# Shaping a minibinder for an aspartate carbamoyltransferase regulatory chain

An exposed β-strand poses a double chemical problem: its backbone needs hydrogen-bond partners to replace water, while its nonpolar side chains need a close-fitting cover. Here the strand belongs to the aspartate carbamoyltransferase regulatory chain from the Asgard group, and its partner is an 83-residue minibinder.

Target sequence: METVKEKKLIVTKIKEGTVIDRIPPGKAMKVLHVLGINENYPYTVALAMRVKSKKMQLKDIVKIKGKMLTPEESQKLSLIAPNAVVNIINDYKVEKKIVLEIPEQVSEIIRCLNPNCVTNNREPVSPIFSVVSKEPLILRCKYCDRLLEGQNLSEQL

Starting binder: QEEEEVEVEVDLELFGFKSIKKVTVRFIKRPGKPQTKPININGNKLYIFYYDDALFLLYLPKEDDEELEEVENMEEYLKEFLQ

Predicted structure:
Amino acid sequence: METVKEKKLIVTKIKEGTVIDRIPPGKAMKVLHVLGINENYPYTVALAMRVKSKKMQLKDIVKIKGKMLTPEESQKLSLIAPNAVVNIINDYKVEKKIVLEIPEQVSEIIRCLNPNCVTNNREPVSPIFSVVSKEPLILRCKYCDRLLEGQNLSEQL
Amino acid sequence: QEEEEVEVEVDLELFGFKSIKKVTVRFIKRPGKPQTKPININGNKLYIFYYDDALFLLYLPKEDDEELEEVENMEEYLKEFLQ
């Protein structure tokens, strides 16, 4: 009988996984996409969308059983949902809490659109961008100094 | 005396589903109590809850069938979901 009661509680609380709070409203599905969650994911996923929030007026929340973030996923999330709060859950408790921030540099996950950039001509050089503006988000390639912004940037996220 | 309906379209393509891209569900616009609509997708369960203009999705894949959803007090359940 106690295992049945534990199973009921698990639906609202996860034993291991990730809870992402303070997601901008409308972004929950994009967050799941970035994290590689699809119809083949073998564990429970819960979303709350357009929830009232004192701090943001509206927010989205995502709870993903069994998911831990990679560095690439964390970096990409920081760009699409800055100020969101990532809670790493272990043994039904928050083990670690990370507030996503737009970093000073972005590496590997964004391609430079200058075809003459060294990052596009020789494979051993990975792209690196500095963040020159957070709002609007504007990146500068560290190798060719080209700016990346607007739709050209948002299409890569 | 007819109750107003609200229609909600959930875009499952963004969630990564290939077999079903969109699901449309209808709820009665009624203050106070949350409403839920269960959907079966090839043995997987998708529950869609509507409460206080918020939309909640709970995806329970069949591989994870230890997860049980029993909701005697839906309002309390949704409040715990947000904590």

All structures and effects on binding are a prediction model's estimates, presumably reasonable but not measured.

At the start, binder strand 5 pairs with the target backbone at V45, L47 and M49. Binder F56 covers target A48 and V51, binder F81 rests on target A46, L47 and A48, and binder D64 forms a salt bridge with target K65. Each design modifies the current lead, the best binder so far. Residues belong to the binder unless identified as the target's.

## Design 1: P61L/E69I

Loop residue P61 lies against target P42 and Y43, while E69 in strand 6 has no steady partner. Replacing both is predicted to destabilize the complex greatly. L61 keeps the same neighbors and I69 reaches target V11, but the binder shifts. Losing proline's rigidity may unsettle the loop, although neither replacement is tested alone.

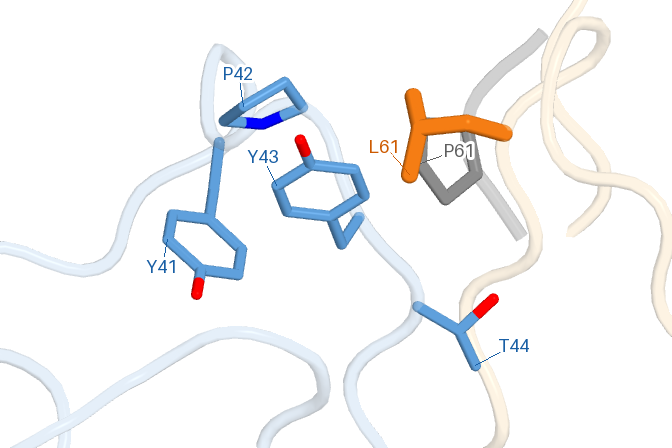
P61L beside target P42 and Y43, with the old side chain gray, the new one orange and target residues blue. Throughout, dashed lines are the polar contacts of just the one model drawn; some don't hold up in repeat predictions, and the text doesn't count them.

## Design 2: D11F/F81Y

D11 in strand 1 grazes target M29; helix residue F81 covers the target strand and hydrogen-bonds to target K63 through its backbone. The design scores about level with the current lead and is set aside. F11 remains peripheral, and Y81 rests only on target K63 in a shifted pose. A new contact between F49 and target L9 may offset the lost packing.

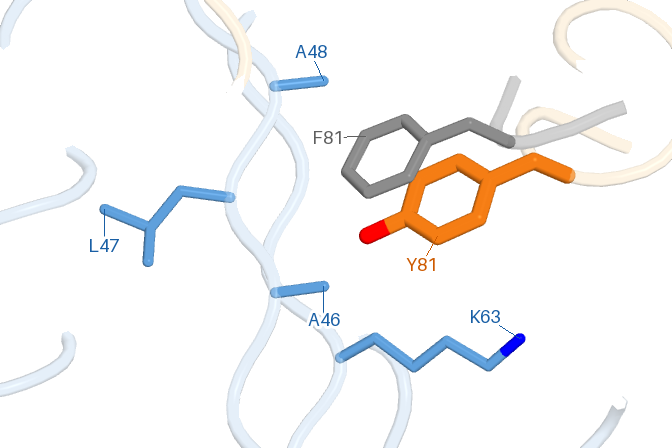
F81Y with target A46, L47, A48 and K63.

## Design 3: L14F/L55V/E66W

Loop residue L14 touches target M29, L55 in strand 5 pairs with target M49, and loop residue E66 is unengaged. Predicted affinity hardly changes, so the starting binder stays. F14 adds target K30 and H33, V55 preserves the pairing, and W66 meets target V11 and T44. The contacts do not explain why this extra coverage brings no gain.

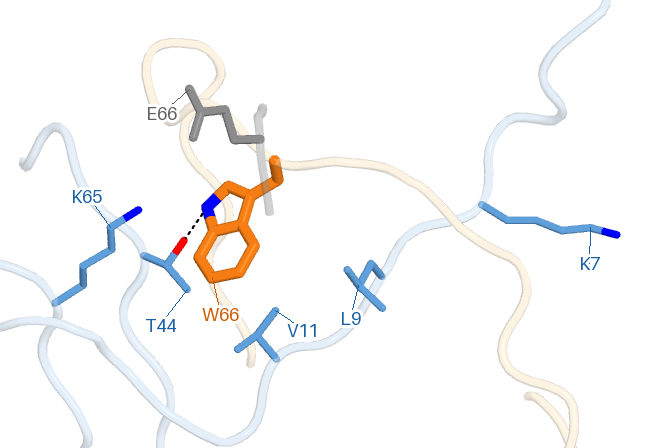
E66W with target V11, T44 and K65.

## Design 4: P38K/E80F

P38 in strand 3 makes no lasting contact, and helix residue E80 only brushes target T12 and K63. The pair is predicted to stabilize the complex and becomes the current lead. In a shifted pose, K38 pairs with the backbone of target V4, while F80 lies on target V11 and K13 and bonds through its backbone to target K63. Either could help: removing proline frees a backbone NH for strand pairing, and phenylalanine suits valine and the hydrocarbon stem of lysine.

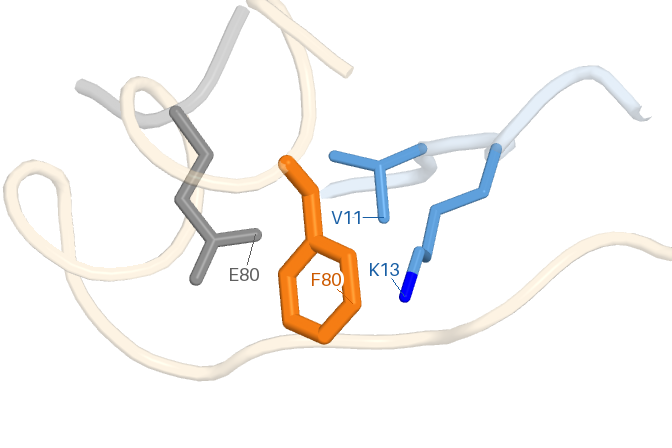
E80F with target V11 and K13, the old binder superimposed on the new pose.

## Design 5: F15L/N40S

Loop residue F15 now rests on target L47, and N40 in strand 3 skims target M1. These replacements are computed to be roughly neutral and are not kept. L15 meets target M29 instead, and S40 has no steady partner. One nonpolar contact apparently substitutes for another.

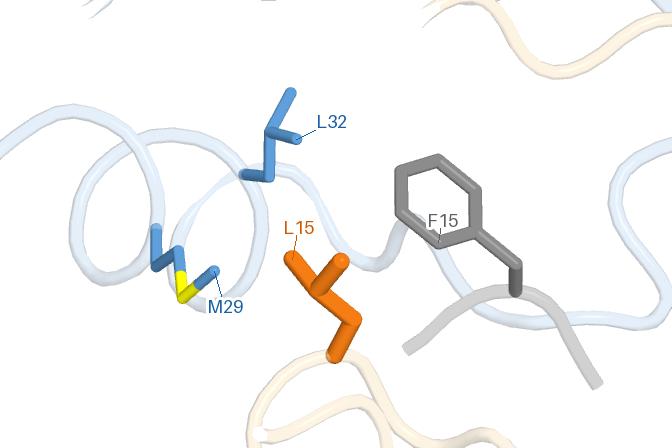
F15L with target M29 and L32, the old binder superimposed on the new pose.

## Design 6: D52K/E72V

Both positions lie in loops: binder D52 forms a salt bridge with target K52, while E72 is unengaged. Little change in affinity is expected, and the current lead stands. Neither new side chain holds the target. The lost bridge is probably worth little, as is common for ion pairs exposed to water.

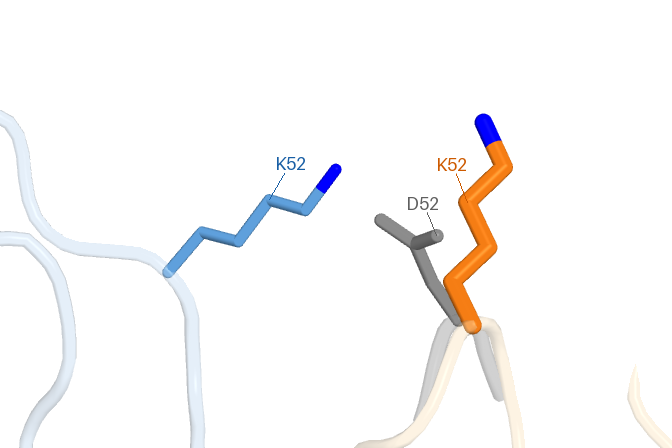
Binder replacement D52K beside target K52.

## Design 7: T36K/N40R/E66D

In strand 3, T36 hydrogen-bonds to target E6 and K8, and N40 grazes target M1; E66 now contacts target T12 and K65. The result scores alongside the current lead and is dropped. K36 loses the hydrogen bonds and R40 finds no partner. D66 retains the salt bridge to target K65 and bonds to target T44, which may compensate.

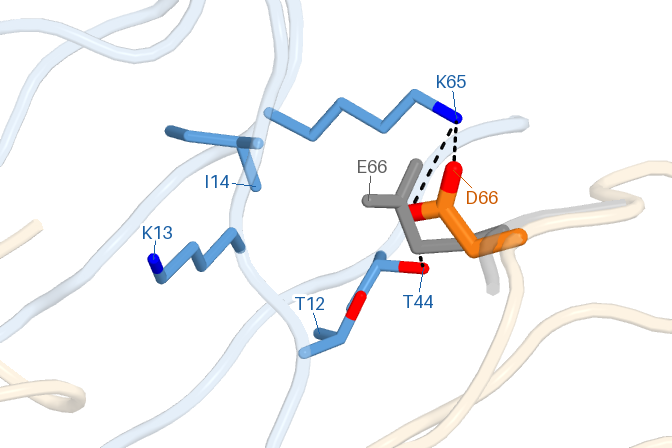
E66D with target T12, T44 and K65.

## Design 8: K38V/E70K/F80I

K38 pairs with target V4, E70 in strand 6 forms a salt bridge with target K8, and F80 covers target V11 and K13. Together the replacements are expected to enhance affinity, and all are carried forward. V38 and I80 preserve their predecessors' contacts, while K70 bridges to target E6 and still lies against target K8. Valine's preference for strands and the new charge pairing are plausible contributors, but their effects cannot be separated.

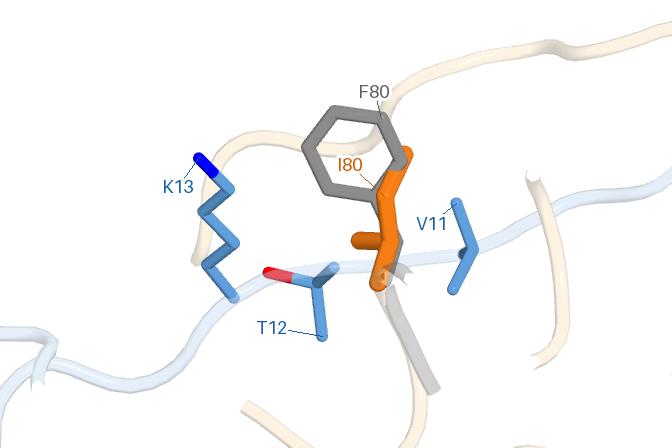
F80I with target V11, T12 and K13.

## Design 9: K18G/P34A

In the loops, the K18 backbone bonds to target E39 and P34 touches target L9. This design scores above the current lead and takes its place. G18 makes no steady contact and A34 stays on target L9, while L14 gains packing on target L32 and a backbone bond with target E39. Added flexibility may let the loops settle more comfortably, even though T36 loses its hydrogen bonds.

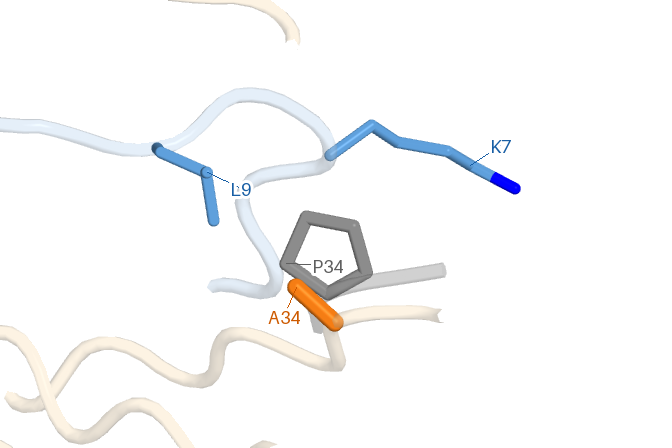
P34A with target K7 and L9.

## Design 10: N40D/D65S

Neither N40 in strand 3 nor loop residue D65 holds the target steadily. Their replacement is computed to be strongly unfavorable. The new residues are also unengaged, but the binder moves, losing contacts with target I10, P42 and V51. Repulsion between D40 and nearby target E2 would fit the tolerance of serine and arginine here, though direct contacts give no explanation and D65S may be responsible.

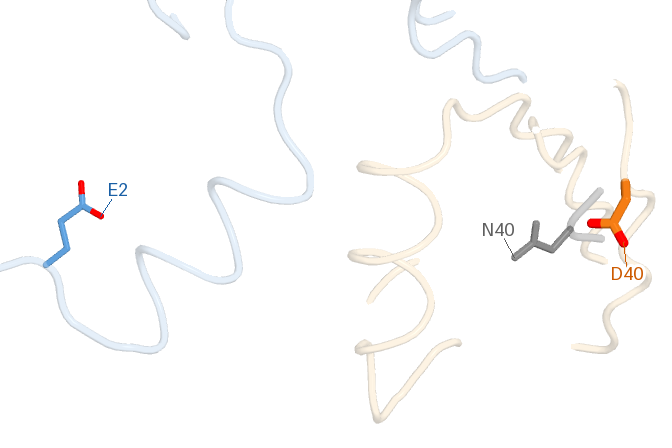
N40D near target E2.

## Design 11: F15E/V38L

F15 lightly touches target M29, E39, V45 and L47, and V38 sits against target V4. The pair is expected to reduce affinity. E15 meets target M29 and L38 keeps target V4, but L14 loses its hold on target L32 and E39. Since leucine is tolerated at position 15, a charge in this largely nonpolar patch is a reasonable suspect.

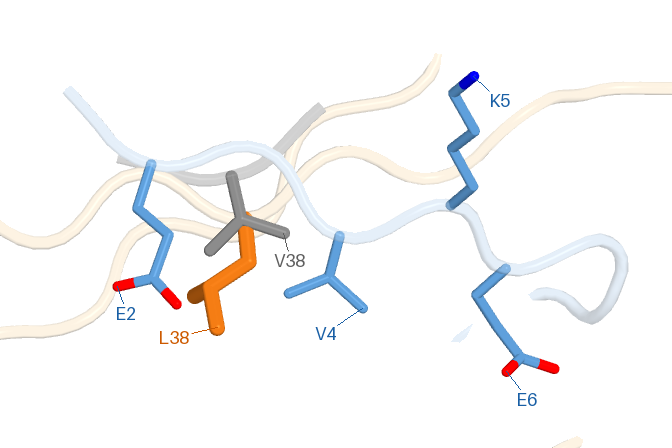
V38L with target E2, V4 and E6.

## Design 12: D53W/L57Y

Loop residue D53 brushes target R50, while L57 in strand 5 nestles against target L47 and M49. The design scores far below the current lead. W53 stays marginal and Y57 keeps leucine's partners, yet L55 no longer packs against target M49 and L14 loses its bond to target E39. The larger, more polar tyrosine may disturb its neighbors.

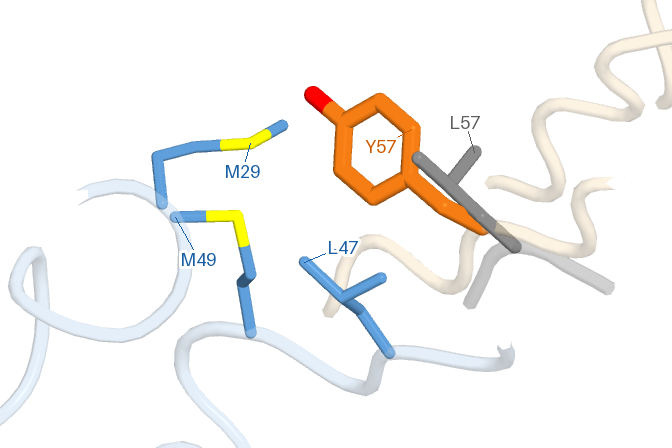
L57Y with target M29, L47 and M49.

## Design 13: Y47Q/E72R/I80Q

Y47 in strand 4 covers target I10, E72 now bridges to target K8, and I80 lies on target V11 and K13. A large destabilization is predicted. The pose changes, Q47 and R72 disengage, and Q80 retains only target V11. Lost nonpolar packing is a likely cause, perhaps compounded by placing arginine near a target lysine.

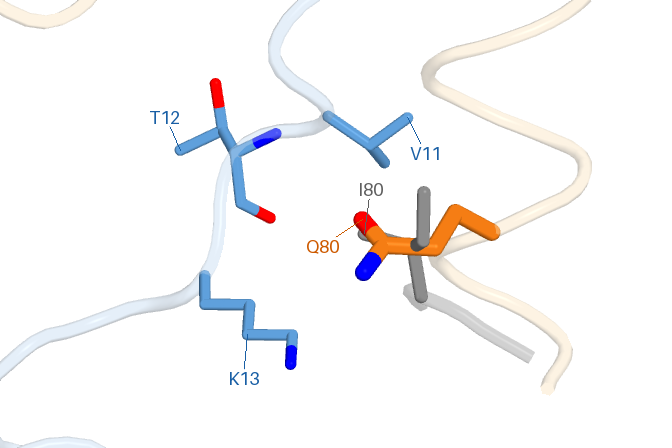
I80Q with target V11, T12 and K13.

## Design 14: T36I/N40S

In strand 3, T36 now only skims target E6, and N40 is free. The computed effect is negligible, leaving the current lead in place. I36 gains packing and a backbone bond with target V4, while S40 remains free. Lost packing between E66 and target K65 may cancel any benefit.

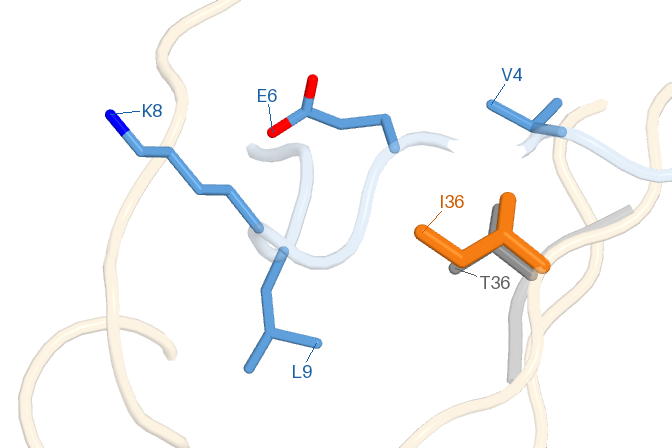
T36I with target V4, E6, K8 and L9.

## Design 15: I39V/Y59Q/D64Y

I39 in strand 3 touches target M1, Y59 in strand 5 pairs with target V45, and loop residue D64 bonds to target T44 and K65. The combination is expected to reduce affinity sharply. V39 loses contact, Q59 keeps the backbone pairing, and Y64 meets target I10 as the binder shifts. Dismantling the aspartate's hydrogen bonds and salt bridge probably matters, although that change is not isolated.

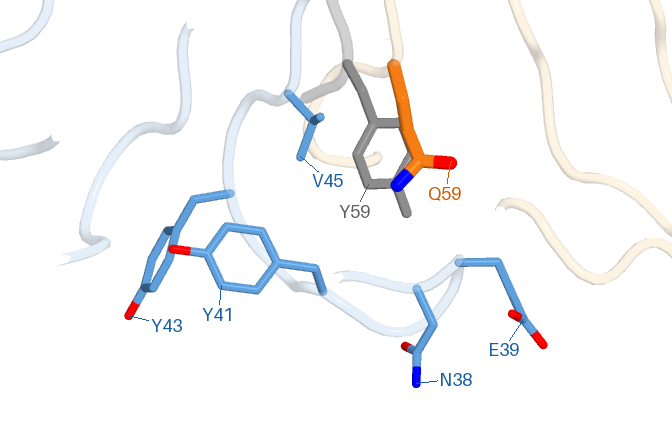
Y59Q with target E39, Y41, Y43 and V45.

## Design 16: F56G/E69R/F81S

F56 covers target A48 and V51, E69 pairs with the backbone of target V11, and F81 fills a patch including target V11, A46, A48 and I61. These replacements are predicted to destabilize the complex severely. The pose shifts, G56 scarcely reaches the target, and R69 and S81 lose contact. Removing both aromatic rings presumably leaves the central hydrophobic surface poorly covered.

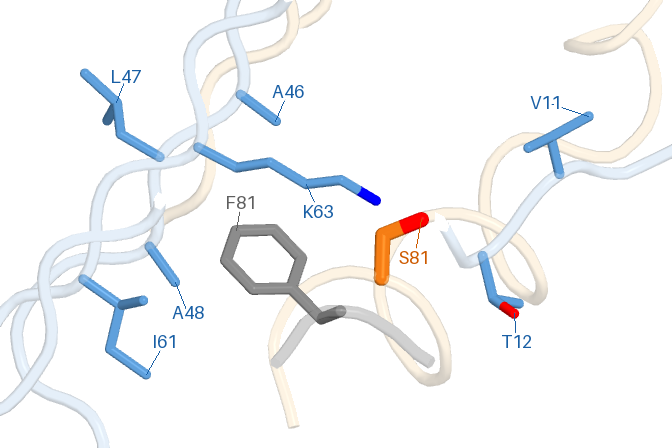
F81S with target V11, A46, L47, A48, I61 and K63.

## Design 17: Q35S/Y77F

Q35 in strand 3 has no steady partner, while helix residue Y77 lies across target L9, I10 and V11. The design scores about even with the current lead and is not adopted. S35 stays free and F77 covers the same residues, suggesting that the hydroxyl is dispensable.

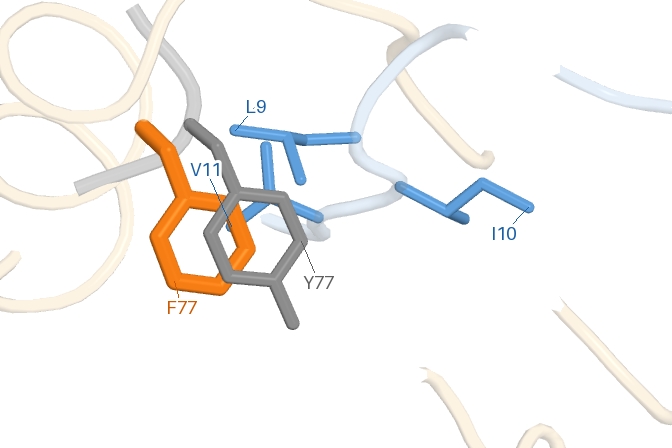
Y77F with target L9, I10 and V11.

## Design 18: V23R/I39R

V23 in strand 2 grazes target M1, and I39 rests against it. The pair is computed to be unfavorable. Neither arginine engages the target steadily. Exchanging branched nonpolar residues for charges may cost both this small contact and some stability in the binder's own sheet.

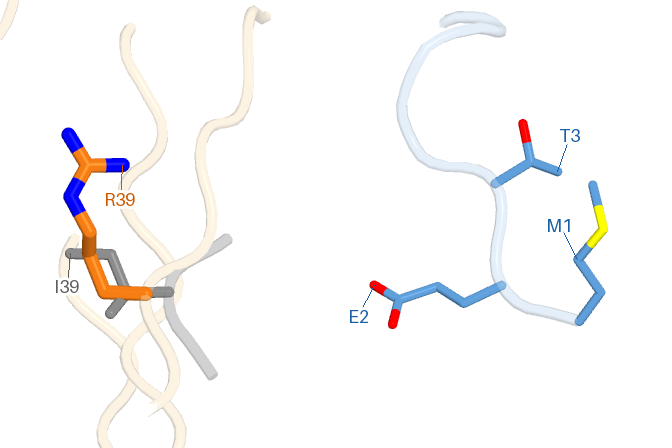
I39R with target M1, E2 and T3.

## The resulting binder: K18G/P34A/P38V/E70K/E80I

Design 9 is the best overall, combining its replacements with those retained from designs 4 and 8. It scores far above the starting binder, and its interface is predicted with confidence.

Final binder: QEEEEVEVEVDLELFGFGSIKKVTVRFIKRPGKAQTKVININGNKLYIFYYDDALFLLYLPKEDDEELEKVENMEEYLKIFLQ

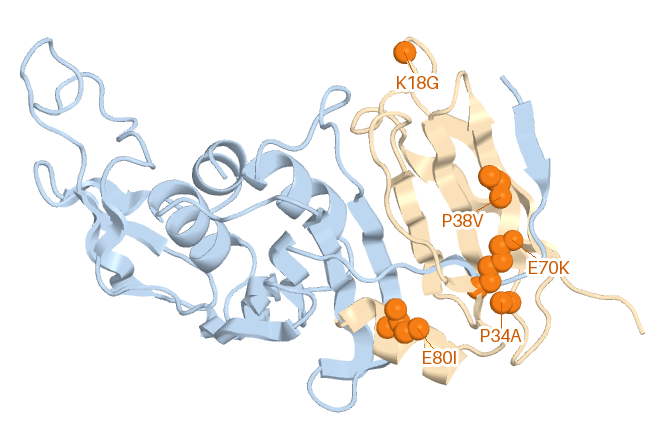
The final complex, with the target pale blue, the binder pale orange and side chains that differ from the start as orange spheres.

## What this target wants

The predictions favor backbone pairing along two target segments: binder positions 55, 57 and 59 with target M49, L47 and V45, and positions 69 and 71 with target V11 and L9. Around these they favor hydrophobic cover, with phenylalanine at 56 and 81, leucine at 57, aromatic rings at 47 and 77, and nonpolar residues at 38, 39 and 80. At the rim, the preferred arrangement has P61, acidic residues at 64 and 66 facing target K65, lysine at 70 facing target E6, and small loop residues at 18 and 34.

The modelled results argue against shrinking the hydrophobic anchors or making them polar, enlarging positions 57 or 64, and placing acids at 15 or 40 or arginine at 23 and 39. Extra bulk at the periphery brings no predicted gain. Because every design combines replacements, each single-position preference remains an inference.